# Antibody Fv edits against the RCK C-terminal domain of PBPRA2144

The target is the RCK C-terminal domain of the putative transport protein PBPRA2144 from Photobacterium profundum.

Target sequence: KEAEEFEVQNGHKKQNLHTLNVAIRNPNLNGLQLKDVPALAEGDIVCSRLKRGEKLHVPRPDTRIETNDLLHLVGAKHALEKARLVIGE

Starting Fv, with heavy (HC) and light (LC) chains each numbered sequentially: VH: EVQLVESGGGLVQPGGSLRLSCAASGFTFSNYDMNWVRQAPGKGLEWVANIFADGSMTYYVDSVRGRFTISRDNAKNSLYLQMNSLRAEDTAVYYCARDLNPIYGGPGGTLLYWGQGTLVTVSS VL: DIQMTQSPSTLSASVGDRVTITCRASQSVYDELAWYQQKPRKAPKLLIYKASNLQSGVPSRFSGSGSGTEFTLTISSLQPDDFATYYCQQVEILPATFGGGTKVEIK

Backbone model:
């Protein structure tokens, strides 16, 4: 029971999730809402944090991204690699 | 049972250095962002630093930027705070704190589990 | 940085009283606000997350409300265990700033 509660507390599907920090380098993405970035939606990618300047923000689907924002992404390895190609570094 | 245990506090002169440690157990340490929060004697809480679960990024309150370094060793389930160029205003109890949610559970920042703290006193 | 202004700084109350503590943010933090309880020489304890959600194991007499820049923690009927200091914390933007605290004392 404690093991089950521990696993439920972690809120975690026992999957091999990866993380990636990606800077927005594609200027065509400037001003777009996160929900409108197809590579993130298609890859079932969660953006857990957004860094703008020295400040770390809680991102939302309607959050507008800007060039040089750093996105912290969580998802499957292949999906993250695809998203990096679209977004930038 | 989730546990966070801080250590490494003590008395140090201004300009000195200390390294704080936080030993974590009872959860998958590498799934969570970690934080340091401090509290000066008789004063309120002050968030100090955050480090991503994978250790890839760190964030600091302005008053410690350039002097403090947060780090983690996921193989040892340990969080660290290297404190250099210490000042009297750094005197506080330092808490290790874990986010409410793992990184895949959405935005974090809210602190669910806290250690009992370790006291750092910076005095001549 | 987002400044969090918490009021009152000290509050005297009797068992059974309804207690209200407020927290104001210098800019919108949406619903990204947490409330903590702290007793002397103890670590803080999470009460409310995301402005209004009661953390597991916290008595139902605690509630939170608000969004944007103004937030309230309410204790509907104060109990002896509730004499403590309460802190709000915005978690929208790092540094994740705390309010100055409200000490709830026995009248």
């Amino acid at each position: 029971k404690e093991a089950e509660e521990f696993e439920v507390q972690n809120g975690h599907k026992k999957q091999n999730l990866h993380t990636l920090n990606v800077a927005i380098r594609n200027p065509n993405l400037n001003g777009l809402q996160l929900k409108d970035v197809p590579a993130l939606a298609e890859g079932d990618i969660v953006c857990s944090r957004l860094k703008r300047g020295e400040k770390l923000h809680v991102p939302r689907p309607d959050t507008r991204i800007e060039t040089n924002d750093l996105l912290h992404l969580v998802g499957a390895k292949h999906a993250l690699e695809k998203a990096r190609l679209v977004i930038g570094e | 049972e989730v546990q966070l245990v801080e250590s490494g506090g003590g008395l140090v002169q201004p300009g000195g250095s200390l390294r704080l440690s936080c030993a974590a157990s009872g959860f998958t340490f590498s799934n969570y962002d970690m934080n340091w929060v401090r509290q000066a004697p008789g004063k309120g809480l002050e968030w100090v630093a955050n480090i991503f679960a994978d250790g890839s990024m760190t964030y600091y309150v302005d008053s410690v930027r350039g002097r403090f370094t947060i780090s983690r060793d996921n193989a040892k389930n340990s969080l660290y705070l290297q404190m250099n160029s210490l000042r009297a205003e750094d005197t506080a109890v330092y808490y290790c704190a874990r986010d409410l949610n793992p990184i895949y559970g959405g935005p974090g920042g809210t602190l669910l589990y806290w250690g009992q703290g370790t006291l750092v006193t910076v005095s001549s | 940085d987002i400044q969090m202004t918490q009021s009152p700084s000290t509050l005297s109350a009797s068992v059974g009283d309804r207690v209200t503590i407020t927290c104001r943010a210098s800019q919108s933090v949406y619903d990204e606000l947490a409330w903590y309880q702290q007793k002397p020489r103890k670590a803080p304890k999470l009460l409310i997350y995301k402005a209004s959600n009661l953390q597991s194991g916290v008595p139902s007499r605690f509630s939170g409300s608000g969004s944007g820049t103004e937030f309230t923690l309410t204790i509907s009927s104060l109990q002896p265990d509730d004499f403590a200091t309460y802190y709000c914390q915005q978690v929208e933007i790092l540094p994740a700033t705390f309010g100055g605290g409200t000490k709830v004392e026995i009248k």

All complexes here are computer models, and every binding outcome is predicted from them rather than measured.

## Candidate 1: LC L94V

LC L94V leaves predicted affinity about the same. Like leucine, Val94 rests against target Leu56 and forms a backbone-to-backbone hydrogen bond with it, which suggests that the shorter side chain preserves what matters here. The starting design remains the baseline.

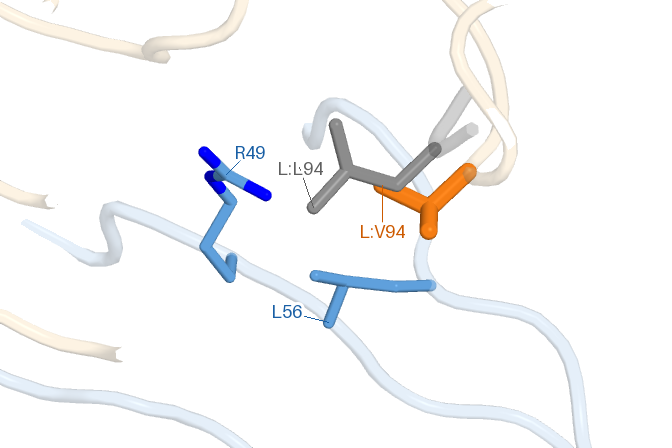
LC L94V near target Arg49 and Leu56, with the old side chain gray, the new one orange and target residues blue. Each close-up shows one of several predicted models, with close polar atoms joined by dashes; the text goes by what most predictions agree on, which may be fewer bonds.

## Candidate 2: HC F52Y + Y59W

HC F52Y + Y59W is a far poorer predicted binder and is dropped. In the baseline's CDR-H2, Phe52 lies against target Arg49, Leu56 and His72, while Tyr59 meets target Lys51 and Leu56. Larger rings may crowd this patch, but the candidate has no reliable pose to confirm that.

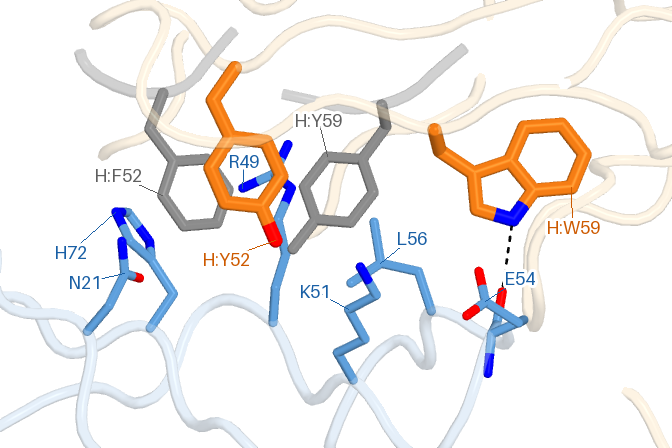
HC F52Y + Y59W with target Arg49, Lys51, Leu56 and His72.

## Candidate 3: LC I93Y

With LC I93Y, predicted affinity is much lower, so isoleucine stays. In CDR-L3, Ile93 sits against target Lys55 and His57, on either side of the hydrogen-bonded Leu56. The tyrosine variant cannot be placed with confidence; its ring is plausibly too bulky so close to that backbone pairing.

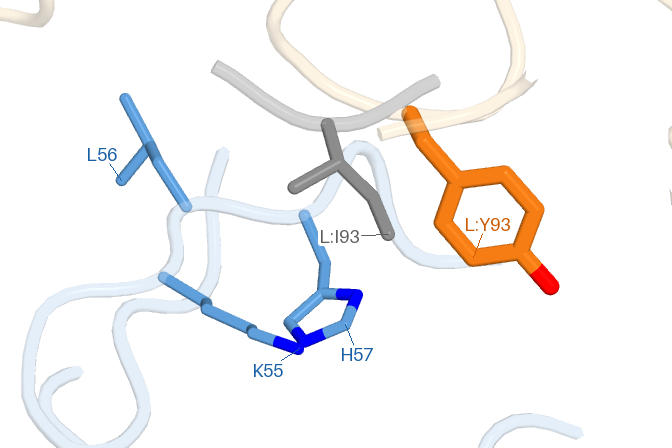
LC I93Y beside target Lys55, Leu56 and His57.

## Candidate 4: HC F27L + N31R + S56H + LC V91L

HC F27L + N31R + S56H + LC V91L gives far lower predicted affinity and is set aside. HC Ser56 originally hydrogen-bonds to target Asn21, LC Val91 only grazes target Val58, and HC Phe27 and Asn31 make no lasting contact. Histidine could disrupt the serine's bond, but without a dependable pose the cause is unresolved.

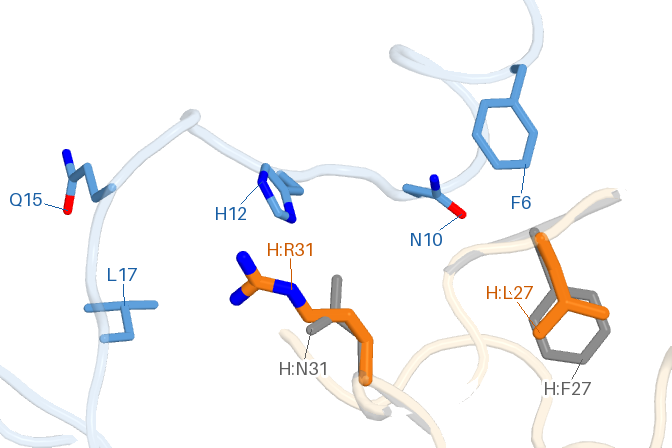
HC N31R + F27L overlaid on the earlier design's pose, with target Phe6, Asn10, His12, Gln15 and Leu17.

## Candidate 5: HC F52G

HC F52G makes a much poorer predicted binder, and the baseline stands. Glycine removes the ring that covers target Arg49, Leu56 and His72, and no convincing pose remains. As a lone edit, it points to Phe52 as an anchor, probably through hydrophobic burial and contact with the arginine.

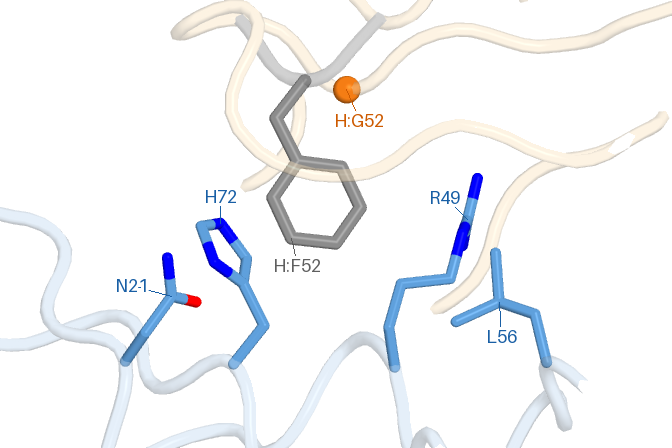
HC F52G with target Asn21, Arg49, Leu56 and His72.

## Candidate 6: HC F52Y + Y104L + LC V91Q + I93S

Predicted affinity is lower for HC F52Y + Y104L + LC V91Q + I93S, and none is kept. The edits add polar groups at HC Phe52, LC Val91 and LC Ile93, and remove the HC Tyr104 ring from target Leu17. Weaker nonpolar contact is a possible cause, though the pose is uncertain and no edit can be singled out.

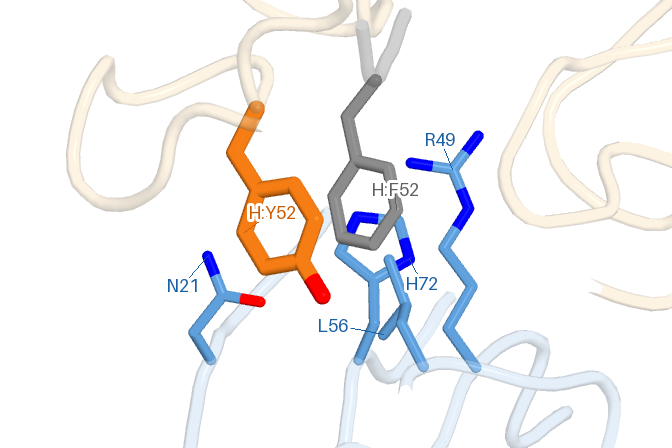
HC F52Y among target Asn21, Arg49, Leu56 and His72.

## Candidate 7: HC Y104N + LC Y30W

HC Y104N + LC Y30W is a poorer predicted binder and is not adopted. In the baseline, HC Tyr104 contacts target Leu17 and LC Tyr30 lies along target Arg60. Asparagine offers a leucine little hydrophobic surface, and tryptophan needs more room, but the unresolved pose leaves both explanations open.

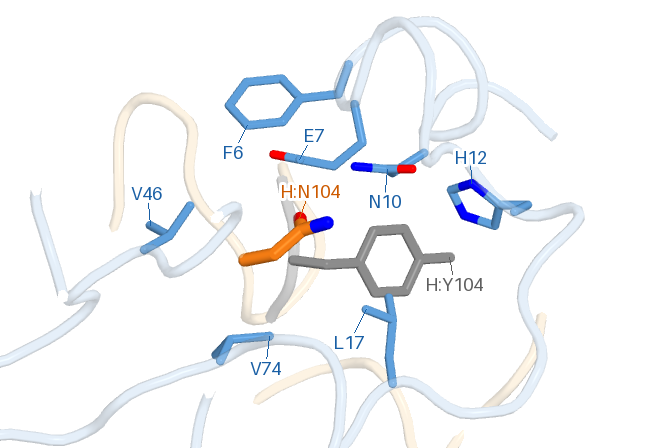
HC Y104N with target Phe6, Asn10, Leu17, Val46 and Val74.

## Candidate 8: HC D33E

HC D33E has far higher predicted affinity and becomes the baseline. In CDR-H1, Asp33 forms a salt bridge with target Arg49; Glu33 keeps it and also nestles against the arginine. The pose shifts, costing the HC Asp99 bridge to Arg49 and the HC Met57 contact with target Asn21. The extra methylene seems to give a better reach and fit that outweigh those losses.

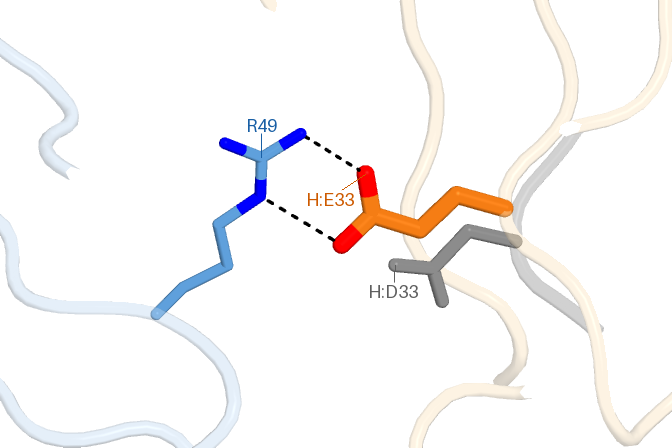
HC D33E next to target Arg49.

## Candidate 9: HC D54Y + Y59D + Y104V + LC L94V

For HC D54Y + Y59D + Y104V + LC L94V, predicted affinity is much lower, and the baseline holds. HC Asp54 had hydrogen-bonded to target Thr19, and HC Tyr104 had touched target Asn10 and Leu17. HC Asp59 would replace a ring with a negative charge near target Glu54 and Leu56. No trustworthy pose emerges, but LC L94V was neutral alone, so the HC edits are the likelier cause.

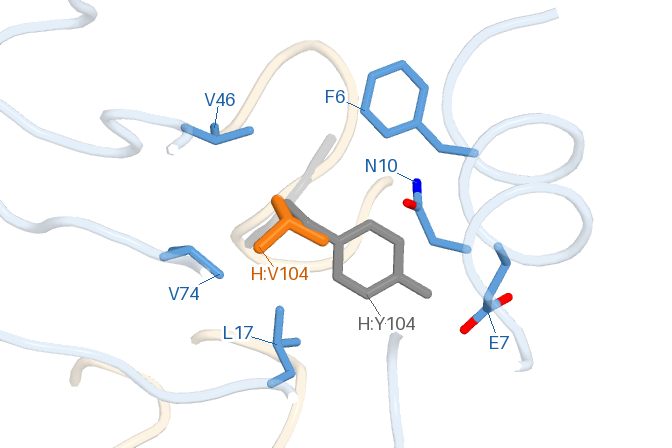
HC Y104V superimposed on the earlier design's pose, with target Phe6, Asn10, Leu17, Val46 and Val74.

## Candidate 10: HC M57L + Y59M

HC M57L + Y59M is a better predicted binder, and both edits enter the baseline. HC Leu57 keeps methionine's contact with target Lys51 and trades target Leu70 for Leu56. HC Met59 meets target Lys55 and Leu56, giving up tyrosine's contacts with Lys51 and Glu54, including a hydrogen bond to the Glu54 backbone. LC Leu94 also reaches target Arg49. The aliphatic pair may fit more snugly around target Leu56, though their contributions cannot be separated.

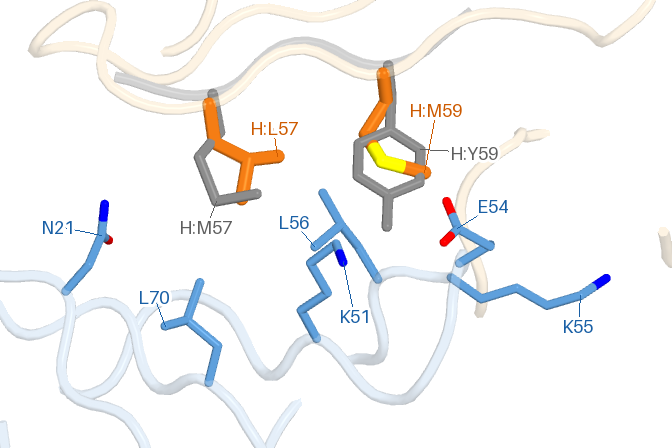
HC Y59M + M57L with target Lys51, Glu54, Lys55, Leu56 and Leu70.

## Candidate 11: HC D54N + LC E32Y

Predicted affinity is lower with HC D54N + LC E32Y, so both acids stay. HC Asn54 only brushes target Thr19, where aspartate made a hydrogen bond. LC Tyr32 touches target Val58 and Arg60 but lacks glutamate's salt bridge to the arginine. The pose shifts, and either lost polar interaction could contribute.

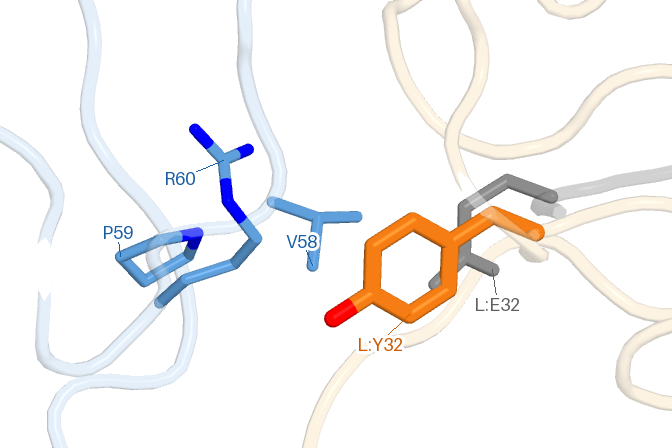
LC E32Y near target Val58, Pro59 and Arg60.

## Candidate 12: HC Y113R

HC Y113R produces no clear change in predicted affinity and is not carried forward. In CDR-H3, Tyr113 touches and hydrogen-bonds to target Glu2, whereas Arg113 finds no steady partner despite its complementary charge. This contact near the start of the target chain appears dispensable.

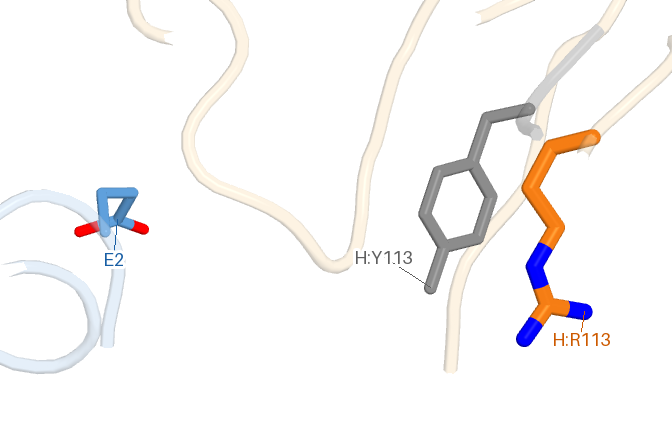
HC Y113R and target Glu2.

## Candidate 13: HC G106Q + G109S + LC I93V + L94S

HC G106Q + G109S + LC I93V + L94S shows higher predicted affinity, and the whole set joins the baseline. HC Ser109 hydrogen-bonds to target Arg49, which glycine scarcely reached. LC Ser94 loses leucine's Arg49 contact but keeps the contact and backbone pairing with target Leu56, adding another hydrogen bond to that backbone. LC Val93 retains target Lys55 and His57, while HC residue 106 still has no steady contact.

Nearby, HC Pro107 moves from target Val58 to Pro59, LC Glu92 gains a hydrogen bond to target His57, and LC Glu32 loses its bridge to target Arg60. The new hydrogen bonds plausibly explain the gain, but no edit is isolated.

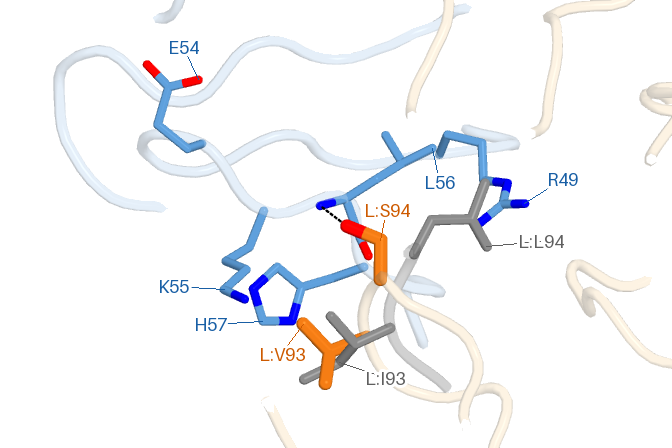
LC L94S + I93V with target Arg49, Lys55, Leu56 and His57.

## Candidate 14: HC D54W + LC E92K

HC D54W + LC E92K is a far poorer predicted binder and is discarded. LC Lys92 still bonds to the target Val58 backbone but loses glutamate's links to target His57 and Arg60, and probably repels the arginine. HC Trp54 exchanges target Thr19 for Glu4 and His72. HC Glu33 loses its close fit against target Arg49, and HC Ser56 its bond to target Asn21. New salt bridges, from HC Arg65 to target Glu54 and HC Asp99 to target Arg49, apparently cannot compensate.

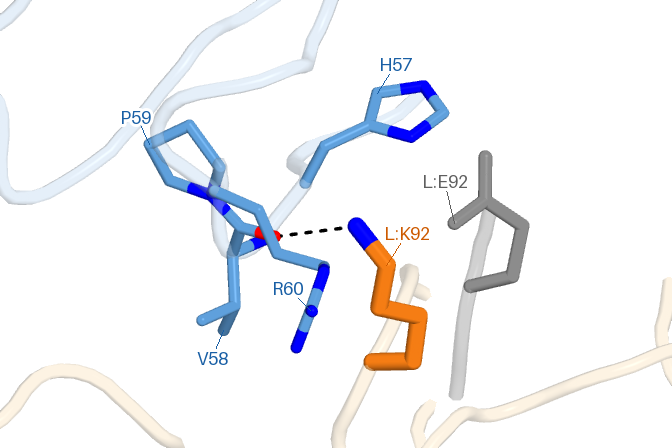
LC E92K with target His57, Val58, Pro59 and Arg60.

## Candidate 15: LC E32D

With LC E32D, predicted affinity is lower, and glutamate stays. Asp32 gains a salt bridge to target Arg60 but gives up the contact with target Val58. HC Pro107 also loses target Pro59, and LC Glu92 its hydrogen bond to target His57. The bridge seems to cost more in surrounding fit than it returns.

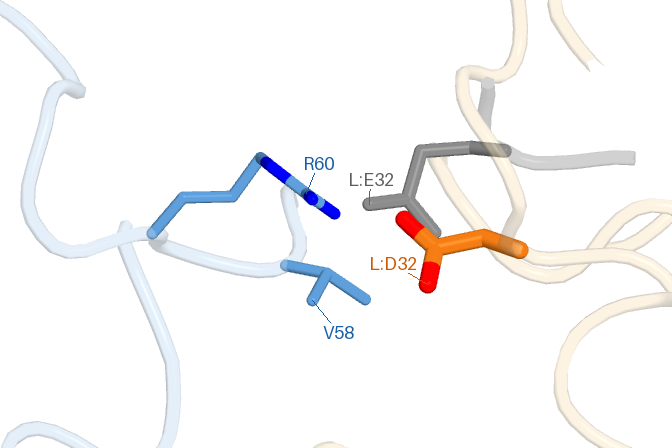
LC E32D with target Val58 and Arg60.

## Final design and target preferences

The best design is candidate 13, carrying HC D33E + M57L + Y59M + G106Q + G109S + LC I93V + L94S. Its modelled interface is confident, and its predicted affinity is far higher than the starting design's.

Final sequence: VH: EVQLVESGGGLVQPGGSLRLSCAASGFTFSNYEMNWVRQAPGKGLEWVANIFADGSLTMYVDSVRGRFTISRDNAKNSLYLQMNSLRAEDTAVYYCARDLNPIYGQPGSTLLYWGQGTLVTVSS VL: DIQMTQSPSTLSASVGDRVTITCRASQSVYDELAWYQQKPRKAPKLLIYKASNLQSGVPSRFSGSGSGTEFTLTISSLQPDDFATYYCQQVEVSPATFGGGTKVEIK

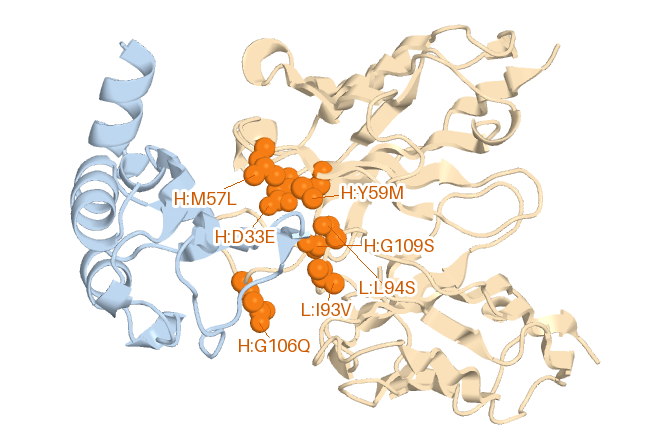
The final complex, with the target pale blue, the binder pale orange and side chains changed from the start as orange spheres.

The predictions favor a binder built around target Arg49 and the stretch from Lys55 to Arg60. Arg49 is best served by glutamate at HC 33 and phenylalanine at HC 52, with a serine hydrogen bond from HC 109. Aliphatic side chains at HC 57 and 59 suit target Lys51 and Leu56. In CDR-L3, the models favor an acid at LC 92 facing target Arg60, a compact hydrophobic residue at LC 93, and a residue at LC 94 that preserves backbone pairing with target Leu56, as serine does.

HC Asp54, Ser56 and Tyr104 are worth keeping against target Thr19, Asn21 and Leu17, although they were only changed in combinations. The predictions argue against removing the HC 52 ring, placing tyrosine at LC 93 or shortening LC Glu32, and probably against a positive charge at LC 92. On this surface, an added salt bridge appears to be no substitute for a close fit.